Side-chain swaps in a nanobody against MraZ

The target was the bacterial transcriptional regulator MraZ: MLIGEYKHTLDPKKRLSLPSKWRKELGKKLVVTRGLDNCLFVYPLREWEKITEKIGQLPLGQADTRSFNRFFLSGAVEAEVDSVGRILVPDFLKDFATLGTNVVLAGIHNRIEIWDETKWIEYKRKIESQADALAEKLGEIGVL

The binder began as this nanobody, numbered sequentially rather than by an antibody scheme: EVQLVESGGGLVQAGGSLRLSCVASGIGSGLSGVAWYRQPPGNERDWVATIIREEITYADSVKGRFTVSRDNAKNTLYLQMNSLEPEDTATYYCWDWSFFIWGQGTLVTVSS

A model of the two together, with the target as the first chain:
Amino acid sequence: MLIGEYKHTLDPKKRLSLPSKWRKELGKKLVVTRGLDNCLFVYPLREWEKITEKIGQLPLGQADTRSFNRFFLSGAVEAEVDSVGRILVPDFLKDFATLGTNVVLAGIHNRIEIWDETKWIEYKRKIESQADALAEKLGEIGVL
Amino acid sequence: EVQLVESGGGLVQAGGSLRLSCVASGIGSGLSGVAWYRQPPGNERDWVATIIREEITYADSVKGRFTVSRDNAKNTLYLQMNSLEPEDTATYYCWDWSFFIWGQGTLVTVSS
């Protein structure tokens, strides 16, 4: 299980070091694709194969399934982990996630998410404010 | 372990309404991409509606009658079904595009 949050940098050649704690679980071959937020999803190859099998079980004639497949599968690139534990992030994926130099790697069960650090902070702030607003509303009506 | 649990199904007369819920547990934060599908008796699963990020889309057969919504604080996806017709009879499933999992389904039966 991939868990935790790590700050890293994307070097000038768009390579990204993977946390050593995760490298055994990740293996040598990964798949990087577009995330559902302004981020990238990274899967171990074995996990990616399970995902493509599950997607293949969806009704293929449905417009929603075809649109998702074009977004998710056509954006997928195999990435090899080099001898020092780095992967190359292709330009079109870097641009999709608006990655600057400072990035965050978040472990999400069966995948890693790569976020621009500023976007990650904004995302967490948004989620925290939503939770705070709910707690404040419940406090106003006497539930808390 | 991420799980999806649907509820709210049942028997309803034509013209009636039902509200289905799908609760995600074992969370990652947020339901970034979720959908409703339905499987009529003896048929394949058909797409009903999807929320990905902030975009909501519907199958033509349910536009104007069904409304999907999401409460991220509760990790819950809803399907409000109005003006139900016998052709809407199906087992309704939720699907998560982030974890690629199905719920167990909830049966909706619309009598004429």

The site on MraZ combined hydrophobic residues, including Ile51, Ile55, Leu58, Phe68 and Phe72, with charged ones, including Asp37, Asp64, Arg111 and Glu113. All structures and binding outcomes here were computed, not measured.

Each variant was built on the best design so far, the parent. Throughout, swapped residues are the binder's, and the partners they touched are the target's.

The first variant combined S32R, V34G, T50R and F99W. Ser32 touched Leu36 and hydrogen-bonded to Asp37, Val34 had no steady partner, Thr50 hydrogen-bonded to Asp64, and Phe99 lay against Ile108 and His109. Owing to these swaps, the modelled complex strengthened, and this became the parent. Arg32 formed salt bridges with Asp37 and Glu113, despite the target's nearby Arg111. Arg50 paired with Asp64 and touched Phe68, while Trp99 kept Ile108. Matching the acidic residues plausibly helped, though no swap was isolated.

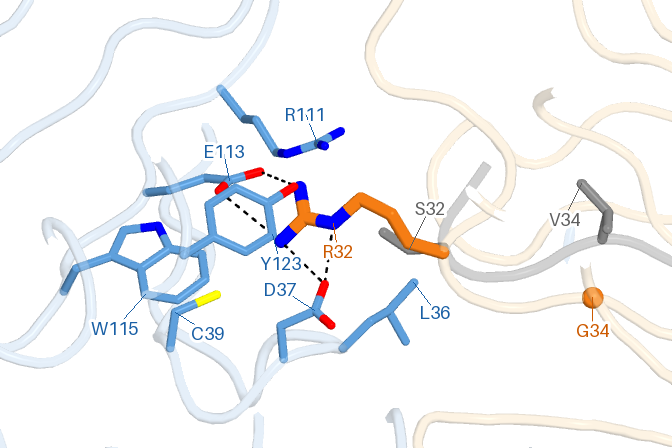
S32R and V34G near target Leu36, Asp37 and Glu113, with old side chains gray, new ones orange and target residues blue. In every panel, a dashed line is a polar contact in that particular model; the discussion ignores those that don't recur across predictions.

Next came I52F and F100L. Ile52 had rested on Leu36 and Phe68, and Phe100 among Ile51, Lys54, Ile55 and Phe72. With both introduced, predicted affinity fell sharply. No reliable pose emerged, so contacts could not explain the loss.

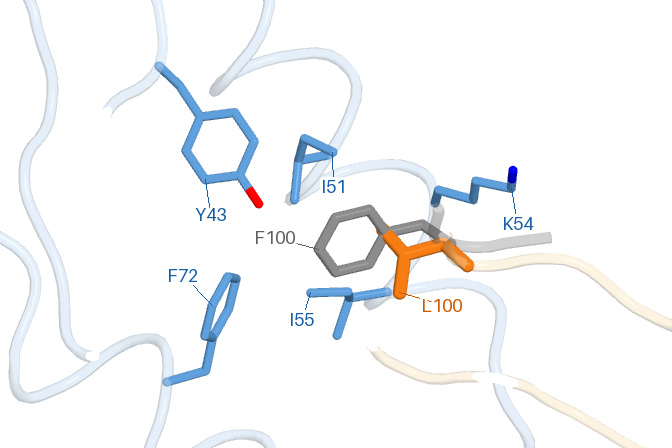
F100L beside target Ile51, Lys54, Ile55 and Phe72.

R32Q and S98W replaced the arginine bridging Asp37 and Glu113 and a serine hydrogen-bonded to Arg111. If tested, this variant was expected to finish far behind the parent. Its placement was uncertain; lost charge pairing or crowding by tryptophan could have been responsible.

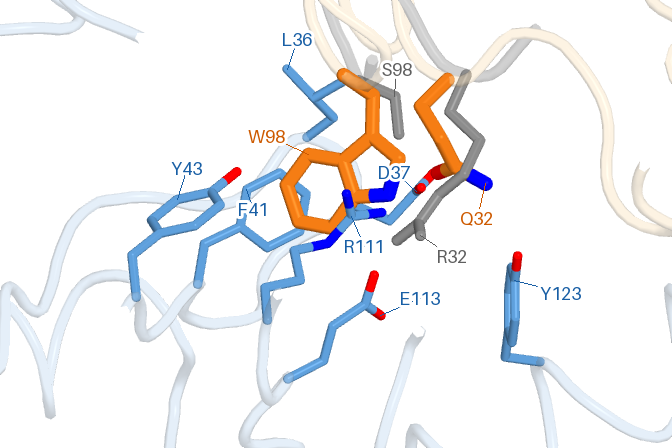
R32Q and S98W laid onto the parent's pose, near target Asp37, Arg111 and Glu113.

R53K and W95F changed an arginine lying against Leu36 and Asp37 and a tryptophan touching Leu58. Relative to the parent, the pair was predicted to bind worse. Lys53 kept Asp37 and hydrogen-bonded to Asn38, and Phe95 still met Leu58. Binder positions 53 and 97 both lost target Leu36, so thinner packing may have mattered.

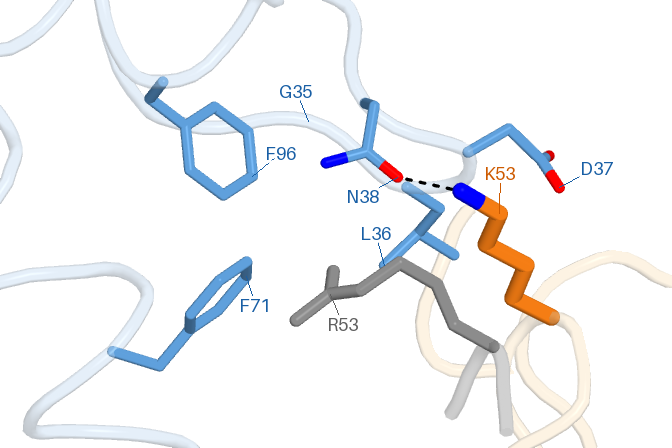
R53K beside target Leu36, Asp37 and Asn38.

I27V, at a residue touching His109, was then paired with F100L, at the ring nestled against Ile51, Lys54, Ile55 and Phe72. Owing to these swaps, the computed complex weakened. Val27 kept His109, but Leu100 held only Ile51 and Ile55, suggesting that leucine filled this hydrophobic patch less completely.

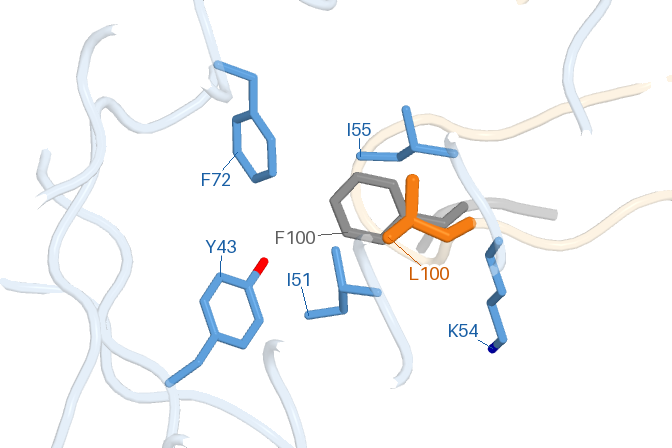
F100L among target Tyr43, Ile51, Ile55 and Phe72.

R32V and S98D revisited the salt bridges to Asp37 and Glu113 and the hydrogen bonding to Arg111. With these introduced, modelled affinity dropped steeply. Val32 kept only Leu36, while Asp98 touched Leu36 and formed a salt bridge with Arg111. That new ion pair apparently could not make up for those removed.

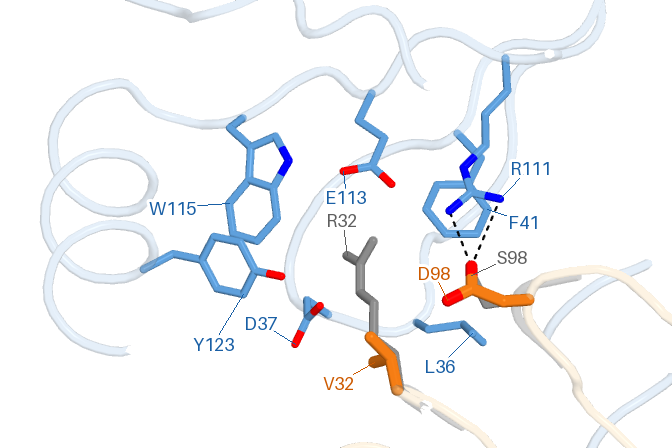
R32V and S98D near target Leu36, Asp37, Arg111 and Glu113.

Another variant carried G33P, T57R, A59G and F100S. Gly33 had grazed Leu36, Thr57 hydrogen-bonded to Asp64, Ala59 had no steady partner, and Phe100 occupied the patch around Ile55. In a test, it was expected to trail the parent badly. It had no dependable pose. Serine would cover little of that patch, and proline might have strained CDR1.

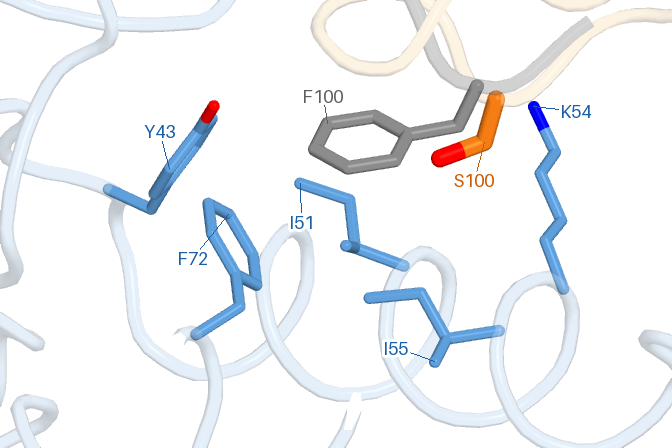
F100S laid onto the parent's pose, beside target Ile51, Ile55 and Phe72.

R32Y, R50Q, A59N and W97M came together. The arginines had paired with Asp37, Glu113 and Asp64, Ala59 stood free, and Trp97 spanned Leu36, Leu58, Phe68 and Phe72. Relative to the parent, predicted binding was much worse. The pose shifted: Tyr32 met Leu36 and Tyr123, Gln50 only brushed Asp64 and Ser67, and Met97 retained just Phe68. Lost salt bridges and lost aromatic packing probably both contributed.

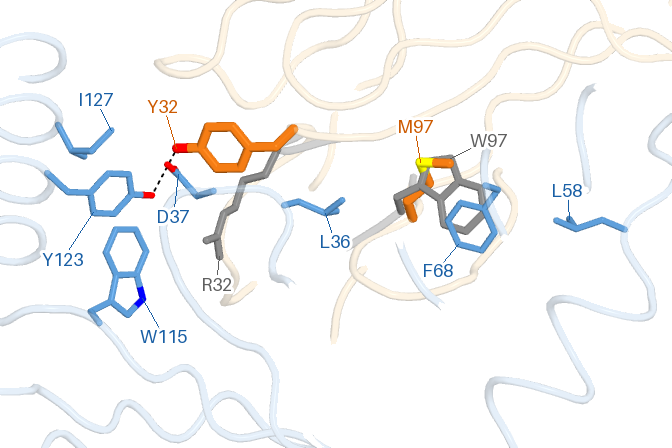
R32Y and W97M near target Leu36, Leu58, Phe68 and Tyr123.

R32H, W97L, S98G and F100E altered the partner of Asp37 and Glu113, the serine at Arg111, and both rings touching Phe72. Owing to this set, the modelled complex weakened greatly. Its geometry was unresolved, though placing glutamate against hydrophobic residues was one plausible cost.

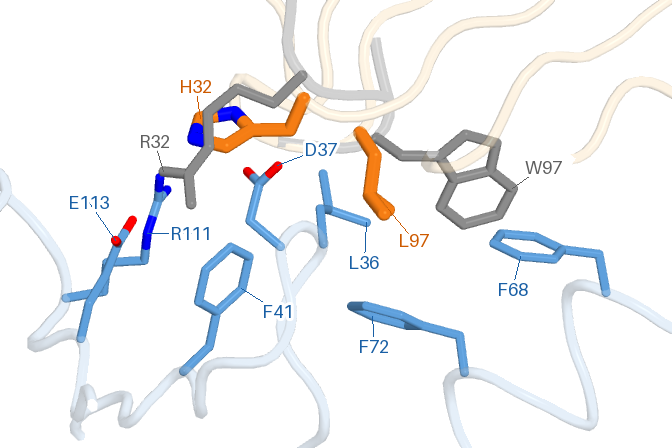
R32H and W97L laid onto the parent's pose, near target Asp37, Phe68, Phe72 and Glu113.

I27L and T57H changed an isoleucine touching His109 and a threonine hydrogen-bonded to Asp64. With these introduced, predicted affinity rose, and the variant became the parent. Leu27 had no steady contact and His57 only skimmed Asp64, while binder Trp97 traded target Leu36 for Asn69. These contacts did not explain the gain.

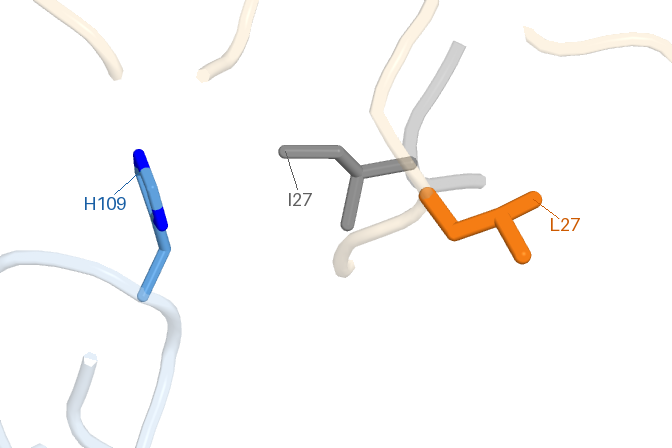
I27L beside target His109.

R50L and W97S replaced the arginine on Asp64 and Phe68 and the tryptophan now spanning Leu58, Thr65, Phe68, Asn69 and Phe72. If tested, the pair was expected to land far behind the parent. No trustworthy pose remained, perhaps because a salt bridge and a broad packing surface were removed together.

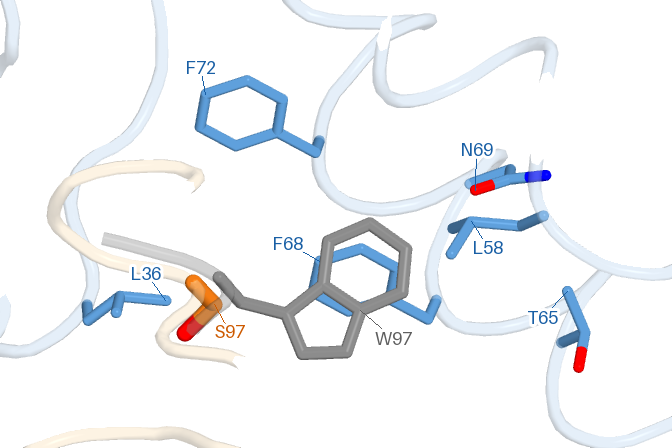
W97S among target Leu58, Thr65, Phe68 and Phe72.

W99M and F100Y changed neighbouring rings, the first on Ile108 and His109, the second on Ile51, Ile55 and Phe72. Relative to the parent, this variant was computed to bind far worse. Met99 merely grazed Lys54, and Tyr100 lost Phe72. Methionine may have offered too little surface, or tyrosine's hydroxyl may have suited the nonpolar patch poorly.

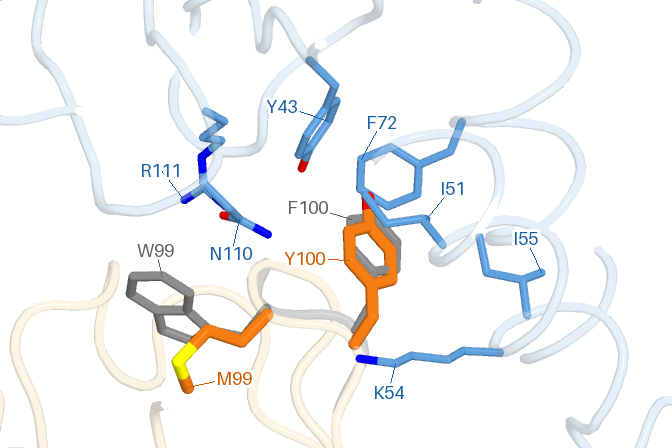
F100Y and W99M near target Ile51, Lys54, Ile55 and Phe72.

Then came R32S, I52W, W99F and F100L. Arg32 had bridged Asp37 and Glu113, Ile52 touched Phe68, Trp99 lay on Ile108 and His109, and Phe100 covered Ile51, Ile55 and Phe72. Owing to these swaps, the predicted complex became much weaker. In a shifted pose, Trp52 spread across Leu36, Ser67, Phe68 and Phe71, and Phe99 kept Ile108. Ser32 lacked the salt bridges and Leu100 missed Phe72, losses the added packing apparently did not offset.

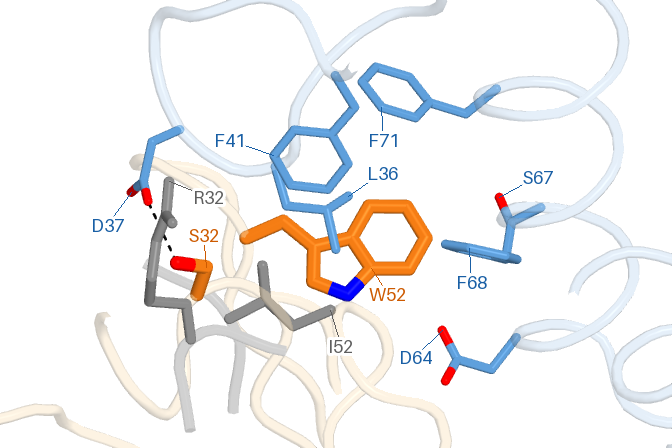
R32S and I52W near target Leu36, Asp37, Phe68 and Phe71.

R53S and I101V shortened an arginine resting on Asp37 and an isoleucine brushing Lys54. With both introduced, modelled affinity rose, giving a new parent. Ser53 hydrogen-bonded to Asp37, and Val101 remained peripheral. Binder Glu54 and Asn72 newly reached target Lys126 and Gln130, respectively, so the smaller residue 53 may have let that edge settle closer, although the swaps were not separated.

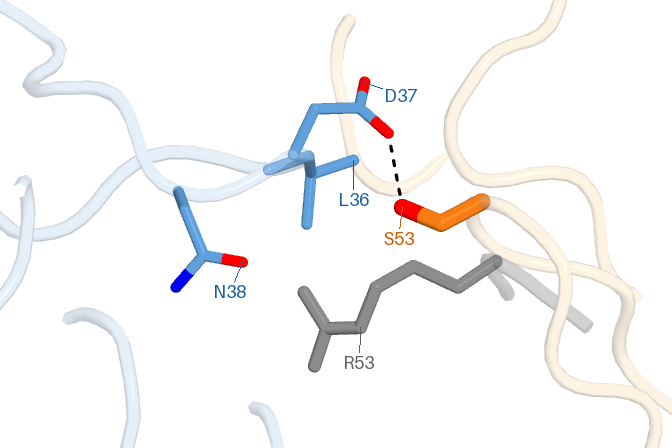
R53S beside target Leu36, Asp37 and Asn38.

L27E, A59S, W95D and S98G followed. In this parent, Leu27 touched Met1 and His109, Ala59 grazed Gln62, Trp95 lay on Leu58, and Ser98's backbone hydrogen-bonded to Arg111. If tested, the variant was expected to fall far short of the parent. It could not be placed reliably; an acid facing Leu58 was one possible cause.

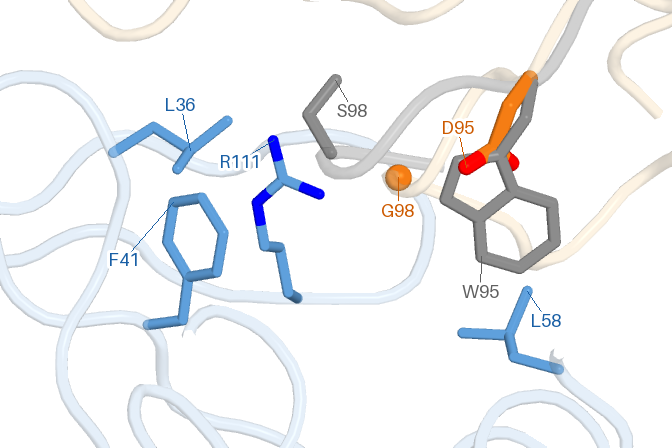
S98G and W95D laid onto the parent's pose, near target Leu58 and Arg111.

R32S, S53R, W97R and F100Y changed both polar partners of Asp37 and both rings against Phe72. Relative to the parent, expected binding was far poorer. No clear pose emerged, but removing charge from the acidic patch while adding it to a hydrophobic one was probably costly.

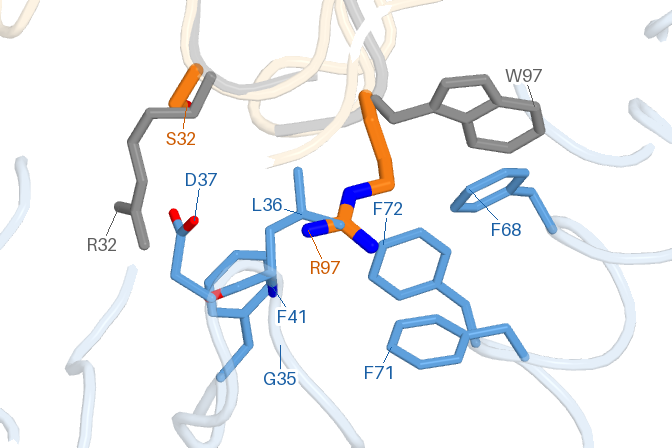
R32S and W97R laid onto the parent's pose, near target Asp37, Phe68 and Phe72.

R32Q was also combined with W95N. Besides its salt bridges, Arg32 hydrogen-bonded to Tyr123 and the backbone of Leu36, while Trp95 covered Leu58. Owing to the pair, the computed complex weakened severely. Its arrangement was uncertain, but neutral amides presumably replaced neither the charge nor the ring.

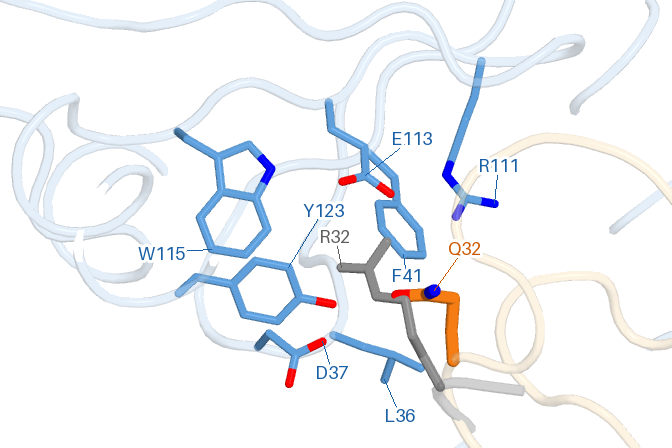
R32Q laid onto the parent's pose, near target Asp37, Glu113 and Tyr123.

L27F and I52W enlarged a leucine on Met1 and His109 and an isoleucine on Leu36 and Phe68. With these introduced, predicted affinity fell. Both rings kept those partners, but binder Tyr37 lost target Pro59 and Thr65, and binder Trp47 lost its packing against target Gln62. Despite gains elsewhere, the extra bulk may have disturbed the framework's fit.

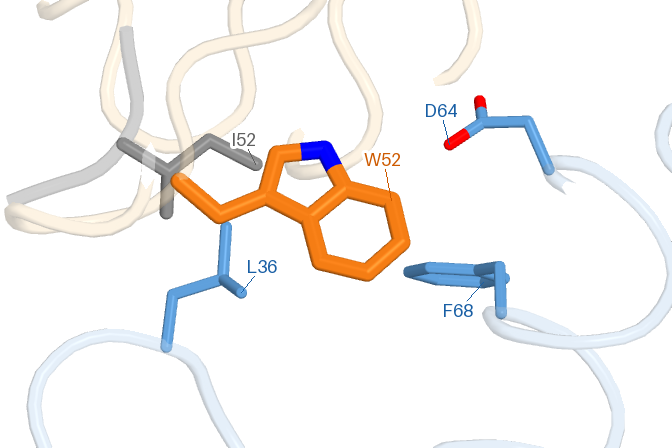
I52W beside target Leu36, Asp64 and Phe68.

The best design overall, predicted to bind far better than the start, carried I27L, S32R, V34G, T50R, R53S, T57H, F99W and I101V: EVQLVESGGGLVQAGGSLRLSCVASGLGSGLRGGAWYRQPPGNERDWVARIISEEIHYADSVKGRFTVSRDNAKNTLYLQMNSLEPEDTATYYCWDWSWFVWGQGTLVTVSS

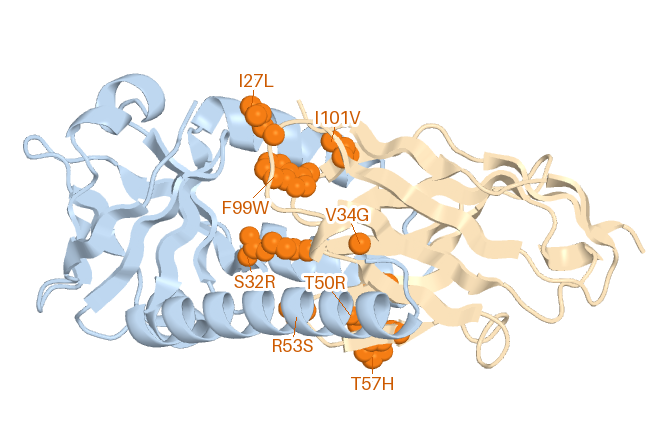
The final complex, with the target pale blue, the binder pale orange and side chains differing from the start as orange spheres.

For this target, the predictions favored arginines facing acids: binder Arg32 against target Asp37 and Glu113, and binder Arg50 against target Asp64. They also favored an aromatic CDR3, with Trp95 and Trp97 covering the target's Leu58, Phe68 and Phe72 between them, Trp99 on its Ile108, and Phe100 on its Ile51, Ile55 and Phe72. Around these, the preferred binder had modest side chains in Leu27, Ile52, Ser53 and Ser98, with framework Tyr37 and Trp47 seated along the target stretch from Pro59 to Thr65.

Because swaps always came in groups, each preference remained an inference. Still, the predictions consistently disfavored variants that removed binder Arg32 or Arg50, put an aromatic ring at position 52, or made those CDR3 rings smaller, more polar or charged.